# Side-chain swaps in a nanobody against a bacterial ABM domain protein

The target is an ABM domain-containing protein from bacteria.

Target sequence: MILVSIKIDVRSAKQKELEQTLAALAGRVRKETGCISSAFYREVENENALCVLEEWATQTDLDAHLESDNFRVLRGAVKLLNGPAEMSFHSVSQTQGEEAVEAARERRASGR

Starting nanobody binder, numbered sequentially along the chain like the target: EVQLVESGGGLVQAGGSLRLSCVASGINSNINFVAWYRQPPGNERDWVATILYGATKYADSVKGRFTVSRDNAKNTLYLQMNSLEPEDTATYYCWDFLNGIWGQGTLVTVSS

Predicted complex (target, then binder):
């Protein structure tokens, strides 16, 4: 699983425009092969920051996405708004649900 | 080479109507992932409308007065502007998200 984080920093006057573009784009991305999730978030403590978070099943699926029209639209939107964007790609070897919380409780109880 | 050429600007009385055209040309040109922007005299470019294939979004200031349409046979994007106000005076541009380019612009002047 590949986790993709894209932080886009635009002035607050441009935020509504970016959000509307990202909302429409996320709906399209979620239909792509291998897309587990795609959503965007406003950073409450930094009103100029929007974060796009995506999960991709395989590197092959992500590579196809990075060559897609949807990804080109995102890059065009970032360029259009003169918003600095940072992209991070994380290879995730393991994904756990809530069992991770119980496992941590057990490790603390036994390991001290 | 991809090009966008706007036309249809001119002088119009307040309350009047005007239809702008944006003709896309060149191999890889598109009118499916595009936007209209405007630049009032002495100001930054402001967002007007975004078209992402089947989705269209409008700025609050133009909702109900401006409508986007497309003619695929002519590879042309239109902006129908009704109930024009002096505040609509600007140079109007189209933007291509896929190729990251602007058109040359067409001037609209709304007199009171």
């Amino acid at each position: 699983m590949i986790l993709v984080s894209i932080k886009i920093d635009v002035r607050s006057a441009k935020q509504k425009e970016l959000e509307q573009t990202l909302a429409a784009l996320a709906g399209r991305v979620r239909k792509e092969t291998g897309c587990i999730s795609s959503a965007f978030y406003r950073e409450v403590e930094n009103e100029n920051a929007l974060c796009v978070l995506e999960e991709w099943a395989t590197q092959t699926d992500l590579d196809a996405h990075l060559e897609s029209d949807n990804f080109r639209v995102l890059r065009g939107a970032v360029k259009l708004l003169n918003g600095p964007a940072e992209m991070s790609f994380h290879s995730v070897s393991q994904t756990q649900g809530e069992e991770a919380v119980e496992a941590a409780r057990e490790r603390r109880a036994s390991g001290r | 080479e991809v090009q966008l050429v706007e036309s249809g600007g001119g002088l119009v009385q307040a309350g009047g109507s005007l239809r702008l055209s944006c003709v896309a040309s060149g191999i890889n040109s598109n009118i499916n992932f595009v936007a209209w922007y405007r630049q009032p005299p002495g100001n930054e470019r402001d967002w007007v409308a975004t078209i992402l294939y089947g989705a269209t979004k409008y700025a609050d200031s133009v909702k109900g007065r401006f409508t986007v349409s497309r003619d695929n046979a002519k590879n042309t994007l239109y902006l129908q502007m009704n109930s024009l106000e002096p505040e609509d005076t600007a140079t109007y541009y189209c933007w291509d998200f896929l190729n990251g380019i602007w058109g040359q612009g067409t001037l609209v002047t709304v007199s009171s």

All the structures and outcomes here are computed predictions, and none comes from a lab measurement.

Candidate 1. N99D, in the binder's CDR3, is predicted to be helpful. The original asparagine only grazes the target's R72, whereas aspartate forms a salt bridge with it. The two side chains are nearly the same shape, so the swap adds a complementary charge without needing extra room. Other contacts shift too: the binder's Y53 settles against target residues L25 and R28 and hydrogen-bonds to N70, while the binder's F33 leaves R28. The gain may reflect both the charge pair and this rearrangement. The design with D99 becomes the current lead.

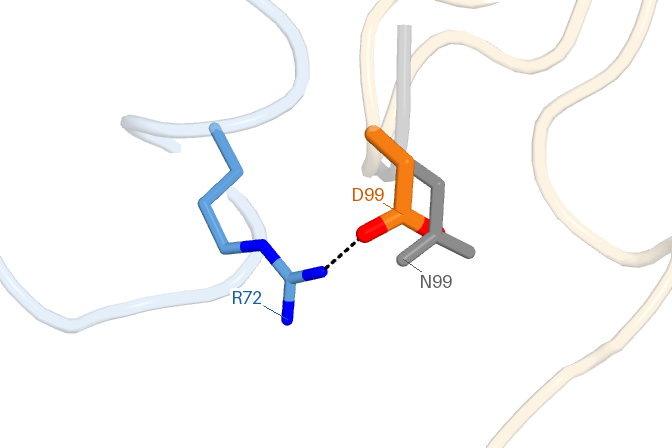
N99D and the target's R72, with the old side chain in gray, the new one in orange and the target in blue. Only one of the repeated predictions is pictured each time, with dashes for its possible hydrogen bonds; the text goes by what most predictions agree on, which may be fewer bonds.

Candidate 2. With F97Y, also in CDR3, the nanobody is predicted to bind better than the current lead. Phenylalanine lies against V73, G76, A77 and L80, a largely nonpolar stretch of target helix where the small glycine and alanine leave room for a ring. Tyrosine covers the same residues, and no hydrogen bond appears for its added hydroxyl, so the contacts do not explain the improvement. The swap is kept, and the current lead now carries N99D/F97Y.

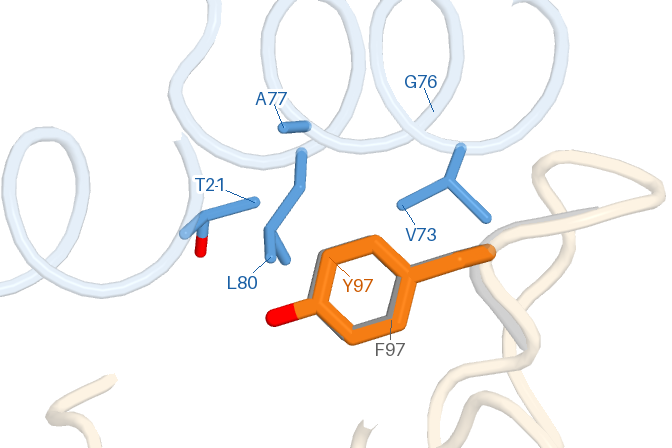
F97Y with the target's T21, V73, G76, A77 and L80.

Candidate 3. The CDR2 swap Y53R underperforms in silico. In the current lead, tyrosine rests on the target's A24, L25 and R28 and makes a hydrogen bond to N70. Arginine gives up all of this and brings a positive charge close to R28, which is itself positive. The binder's F33 picks up contact with R28, but its Y97 loses G76. Lost ring packing and charge repulsion probably both contribute, and Y53 stays.

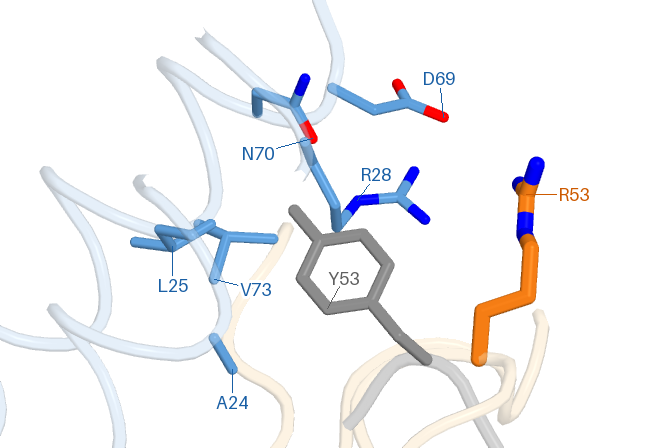
Y53R among target residues A24, L25, R28, D69, N70 and V73.

Candidate 4. G100V, in CDR3, is predicted to be harmful. Glycine has no side chain to offer, but its backbone hydrogen-bonds to the target's K79. Valine replaces that bond with side-chain packing against the same lysine. The binder's W95 also loses its contact with K79, while F33 gains one with the target's D69. A likely reading is that the loop needs glycine's small size or flexibility to present its backbone to K79, so the current lead keeps G100.

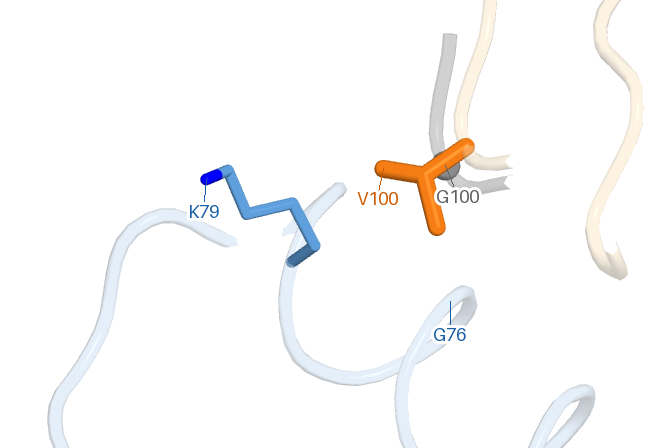
G100V beside the target's G76 and K79.

Candidate 5. Making the swap F33T in CDR1 gives a design that is predicted to bind worse. Threonine still touches the target's V73, as phenylalanine does, but its neighbours move. The binder's Y53 comes away from A24 and L25, and Y97 from G76. New contacts from binder residues L52, K57 and L98, to the target's A24, Q20 and V73 respectively, do not make up the difference. The large ring may help position the surrounding side chains, and it is retained.

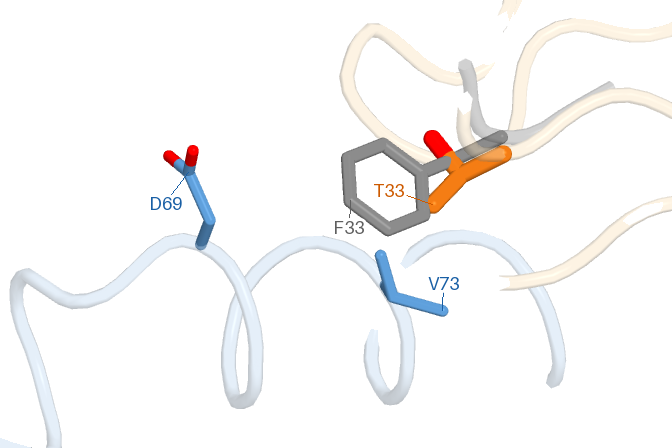
F33T shown with D69 and V73 of the target.

Candidate 6. Back in CDR3, L98Q underperforms the current lead in silico. Leucine nestles against the target's D69 and R72, and its backbone makes a hydrogen bond to R72. Glutamine preserves the backbone bond and adds a hydrogen bond to D69, but the packing is lost. Charged residues have nonpolar carbons that a leucine can cover, and here that cover seems to be worth more than a polar bond that must compete with water. L98 remains.

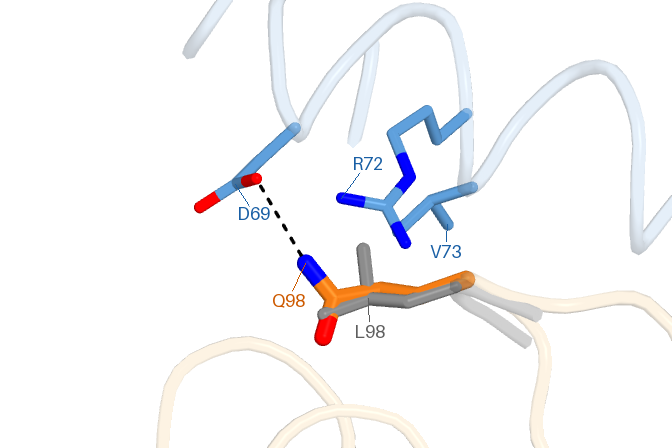
L98Q next to the target's D69, R72 and V73.

Candidate 7. The model predicts that L52A, in CDR2, is harmful. Leucine sits on the target's T21, whereas the much shorter alanine only brushes A24. The binder's F33 now meets T21 and A24, and W47 meets Q20, but Y53 loses its packing on A24 and L25 along with its hydrogen bond to N70. Trimming this side chain appears to cost both its own contact and the placement of the tyrosine next door. The swap is dropped.

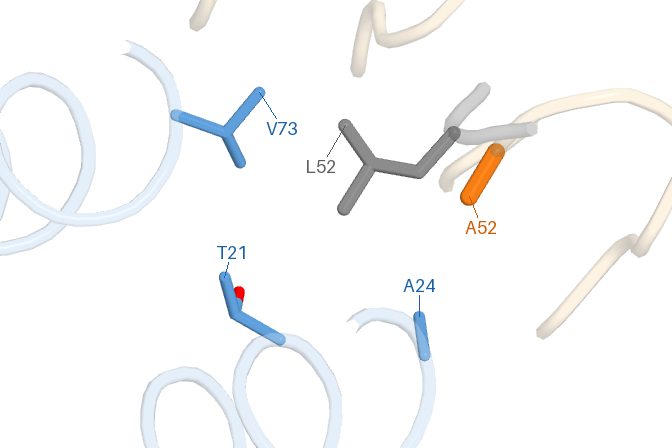
L52A with target residues T21, A24 and V73.

Candidate 8. L98E is predicted to bind far worse than the current lead. The backbone hydrogen bond from this CDR3 position to the target's R72 survives, but leucine's packing on D69 and R72 is gone, and the new carboxylate lies close to that of D69. Glutamate is almost the same shape as the glutamine in candidate 6, which suggests that repulsion accounts for the larger penalty. Leucine keeps its place.

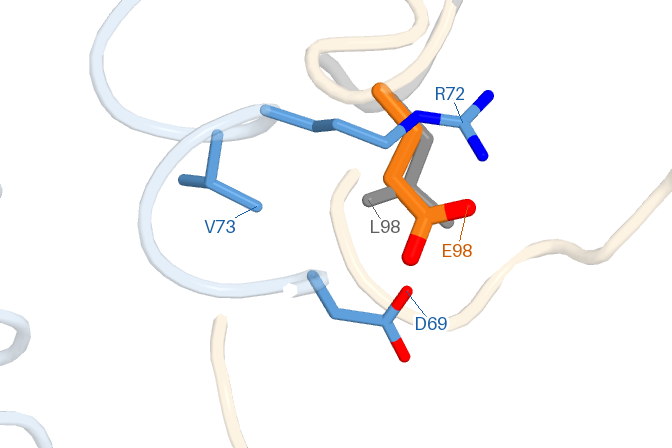
L98E near D69, R72 and V73 on the target.

Candidate 9. The opposite charge at the same position, L98K, is predicted to be harmful. Like leucine, lysine lies against the target's D69 and R72 and holds the backbone bond to R72, but it forms no salt bridge with D69. Farther away, the binder's Y37 stops packing on E17 and Y53 slips off A24 and L25, while its K57 reaches Q20 and its D60 pairs with the target's K16. The local contacts alone do not explain the result, though a long, flexible, charged chain may seat the loop less well than leucine. The current lead is unchanged.

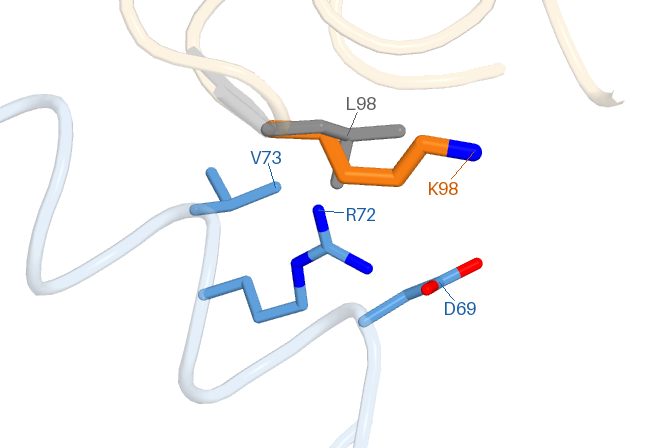
L98K alongside the target's D69, R72 and V73.

Candidate 10. G100P underperforms by a wide margin in silico. As with valine, the backbone hydrogen bond to the target's K79 gives way to side-chain packing on that residue. Proline restricts the backbone and has no amide hydrogen to donate, so it plausibly suits this part of CDR3 even less. The binder gains a contact from K57 to the target's Q20 and a salt bridge from D60 to K16, but neither rescues the design. Glycine stays.

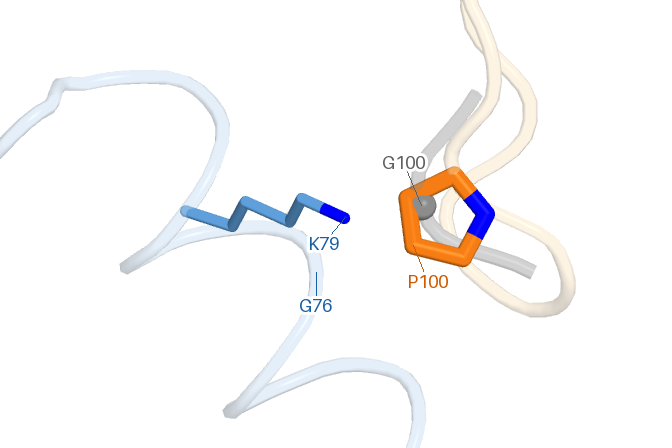
G100P with G76 and K79 of the target.

Candidate 11. Y97D is predicted to be very harmful. In the current lead, this CDR3 tyrosine spans the target's V73, G76, A77 and L80. With aspartate, the model cannot place the nanobody on the target with confidence, so there are no new contacts to interpret. Putting a short, charged side chain where a ring covers a nonpolar surface probably removes a central part of the interface. Y97 is retained.

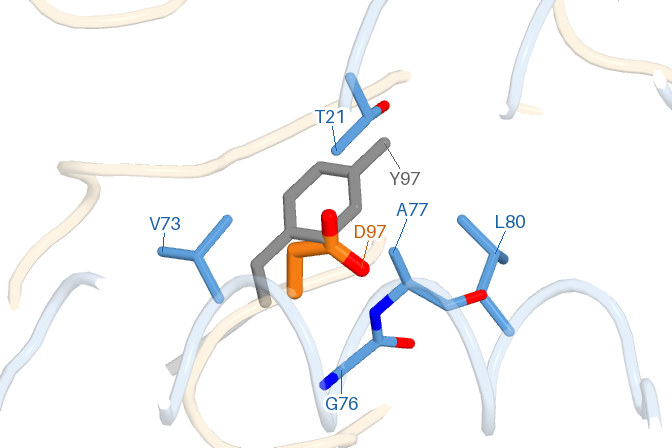
Y97D, with the variant laid onto the earlier design's pose, beside the target's T21, V73, G76, A77 and L80.

Candidate 12. Carrying W95S in CDR3, the nanobody is predicted to bind much worse. Tryptophan's broad ring system covers the target's G76, K79 and L80, and serine reaches only L80. The loss spreads, as the binder's Y37 parts from L80 and its Y97 from G76. This suggests that W95 supports a cluster of aromatic side chains around the helix as well as making contacts of its own. The current lead keeps the tryptophan.

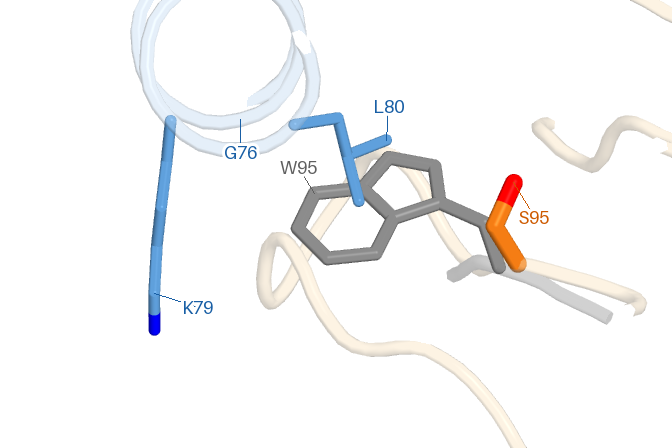
W95S against target residues G76, K79 and L80.

Candidate 13. D99G underperforms in silico. Removing the CDR3 aspartate removes its salt bridge to the target's R72, and glycine makes only glancing contact there. The binder's L52 gains packing on the target's A24, but that does not compensate. Together with candidate 1, this supports the idea that the charge pair itself is useful, and D99 is kept.

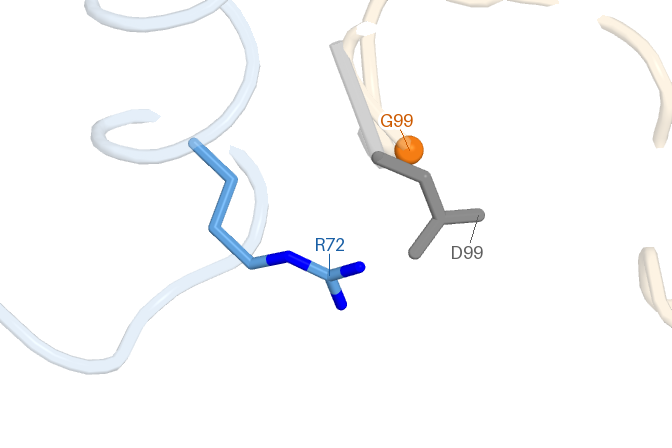
D99G and the target's R72.

Candidate 14. The swap L98D is predicted to be strongly harmful. Aspartate does form a salt bridge with the target's R72, but it sits near the like charge of D69 and loses leucine's packing and backbone hydrogen bond. Meanwhile the binder's D99 loses its own bridge to R72, so that pairing has merely moved along the loop. In the framework, Y37 no longer packs on the target's E17, and E44 loses its salt bridge to R11. As with glutamate, an acid beside D69 looks like a poor match, and L98 stays.

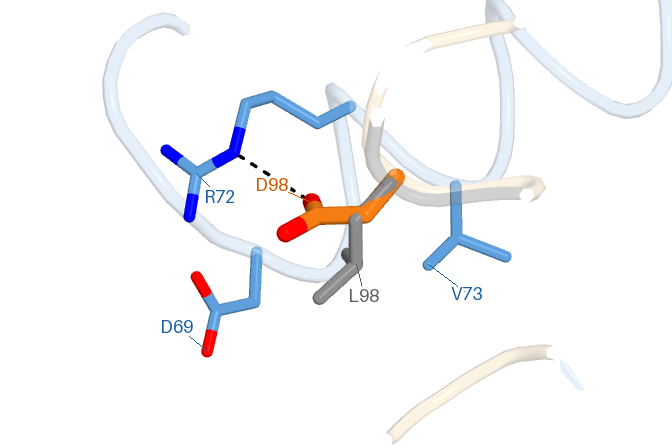
L98D with the target's D69, R72 and V73.

Candidate 15. In CDR1, F33L is predicted to bind far worse than the current lead. Leucine maintains phenylalanine's contact with the target's V73. The binder's Y53 loses A24, which L52 picks up, and K57 gains the target's Q20. These modest shifts do not explain so large a drop, or why leucine fares worse than threonine. Since both replacements still touch V73, the aromatic ring seems to supply something beyond that contact, perhaps its flat shape. F33 remains.

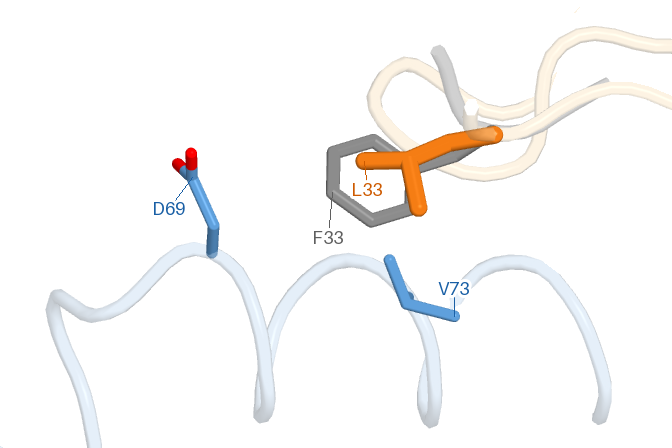
F33L near target residues D69 and V73.

Candidate 16. Enlarging a CDR2 side chain with L52F is predicted to be harmful. Phenylalanine leaves leucine's partner, the target's T21, and lies against A24, L25 and V73. In turn the binder's Y53 loses A24 and L25, and its Y37 stops packing on E17. The new ring seems to take over surface that the tyrosine already covers. With both a smaller and a larger side chain disturbing Y53, leucine looks well sized for the spot and is retained.

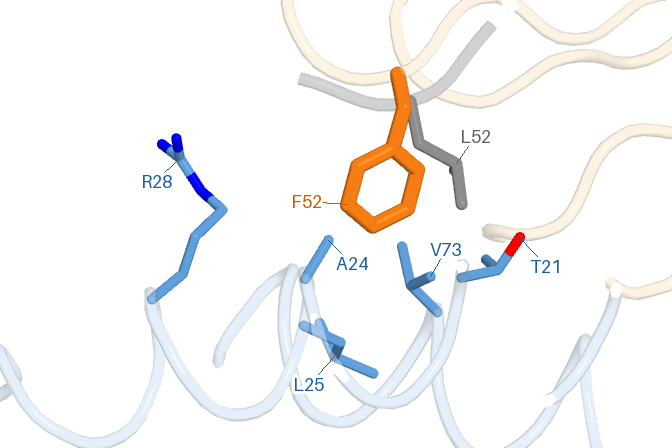
L52F among the target's T21, A24, L25, R28 and V73.

Candidate 17. D99V heavily underperforms in silico. The salt bridge from CDR3 to the target's R72 disappears, and valine hardly reaches the arginine. The binder's Y53 also loses A24, L25 and its hydrogen bond to N70, while F33 gains R28 and D69 and W47 gains Q20. Glycine lacks the charge too but costs less, so valine's branched shape or the wider rearrangement may add to the penalty. The current lead keeps D99.

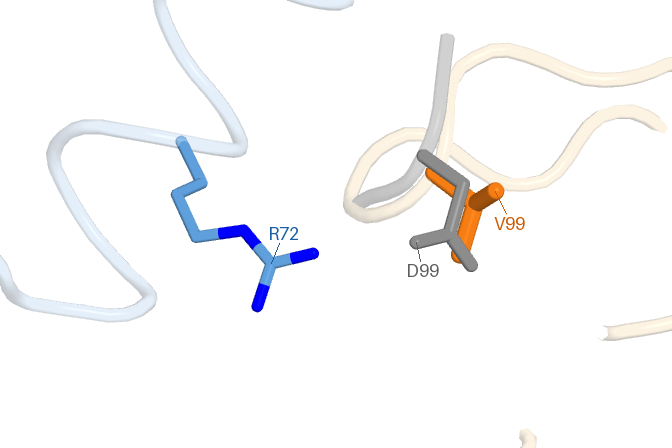
D99V beside R72 of the target.

Candidate 18. With G100D, the design is predicted to bind much worse. Aspartate packs against the target's K79 and makes a salt bridge with it, but glycine's backbone hydrogen bond is lost. The binder's W95 comes off K79 and its Y53 off A24 and L25, though L52 gains V73. Valine, proline and aspartate all sacrifice the same bond, which suggests that the backbone arrangement here matters more than even a well-matched charge. The swap is not carried forward.

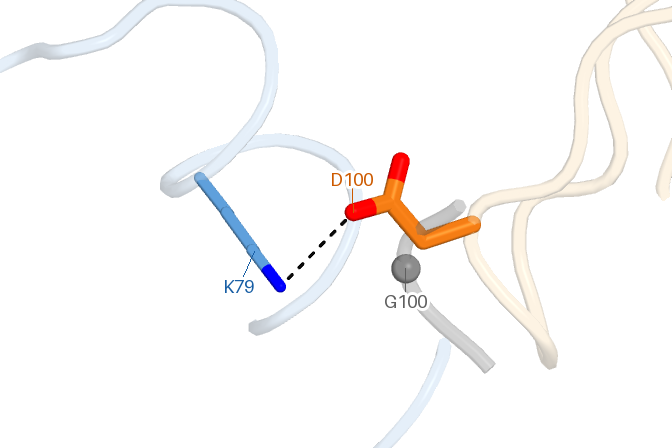
G100D and the target's K79.

The best design overall is candidate 2, which carries N99D/F97Y. It is predicted to bind far better than the starting nanobody, and the model is moderately confident in its interface.

Final sequence: EVQLVESGGGLVQAGGSLRLSCVASGINSNINFVAWYRQPPGNERDWVATILYGATKYADSVKGRFTVSRDNAKNTLYLQMNSLEPEDTATYYCWDYLDGIWGQGTLVTVSS

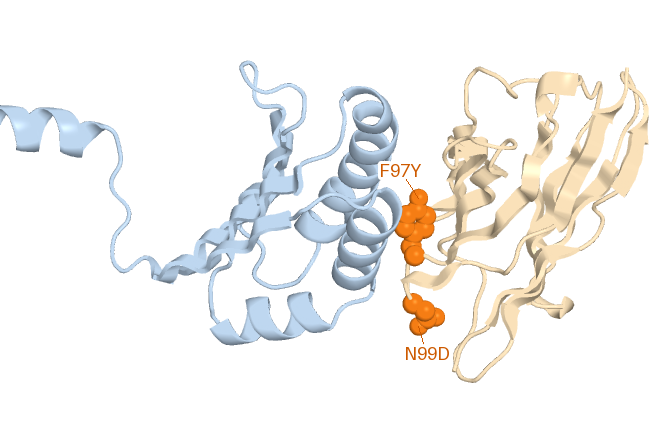
The whole final complex, with the target in pale blue, the binder in pale orange and the side chains that differ from the start as orange spheres.

For this target, the predictions favor large aromatic side chains over the helical surface formed by V73, G76, A77, K79 and L80. The binder's W95 and Y97 provide them, with tyrosine preferred to phenylalanine at 97, and F33 adds a ring at V73. The neighbouring CDR3 positions each have their own preference: leucine at 98 to cover the target's D69 and R72, aspartate at 99 to pair with R72, and glycine at 100 for the backbone bond to K79.

In CDR2, the predictions favor a medium-sized leucine at 52 against the target's T21, leaving tyrosine at 53 to cover A24, L25 and R28 and bond to N70. The binder's framework also takes part, with Y37 and W47 on the target's E17, Y37 and W102 on L80, E44 paired with R11 and the backbone of R45 bonded to K14. No swap tests those framework positions, so their importance is unknown.

The predictions argue against replacing the binder's rings with smaller side chains, resizing L52, adding a side chain at 100, or placing an acid near the target's D69 or a positive charge near its R28. They favor a new salt bridge where it leaves the existing packing and backbone bonds in place, as at 99, and disfavor one that comes at their expense, as at 98 and 100.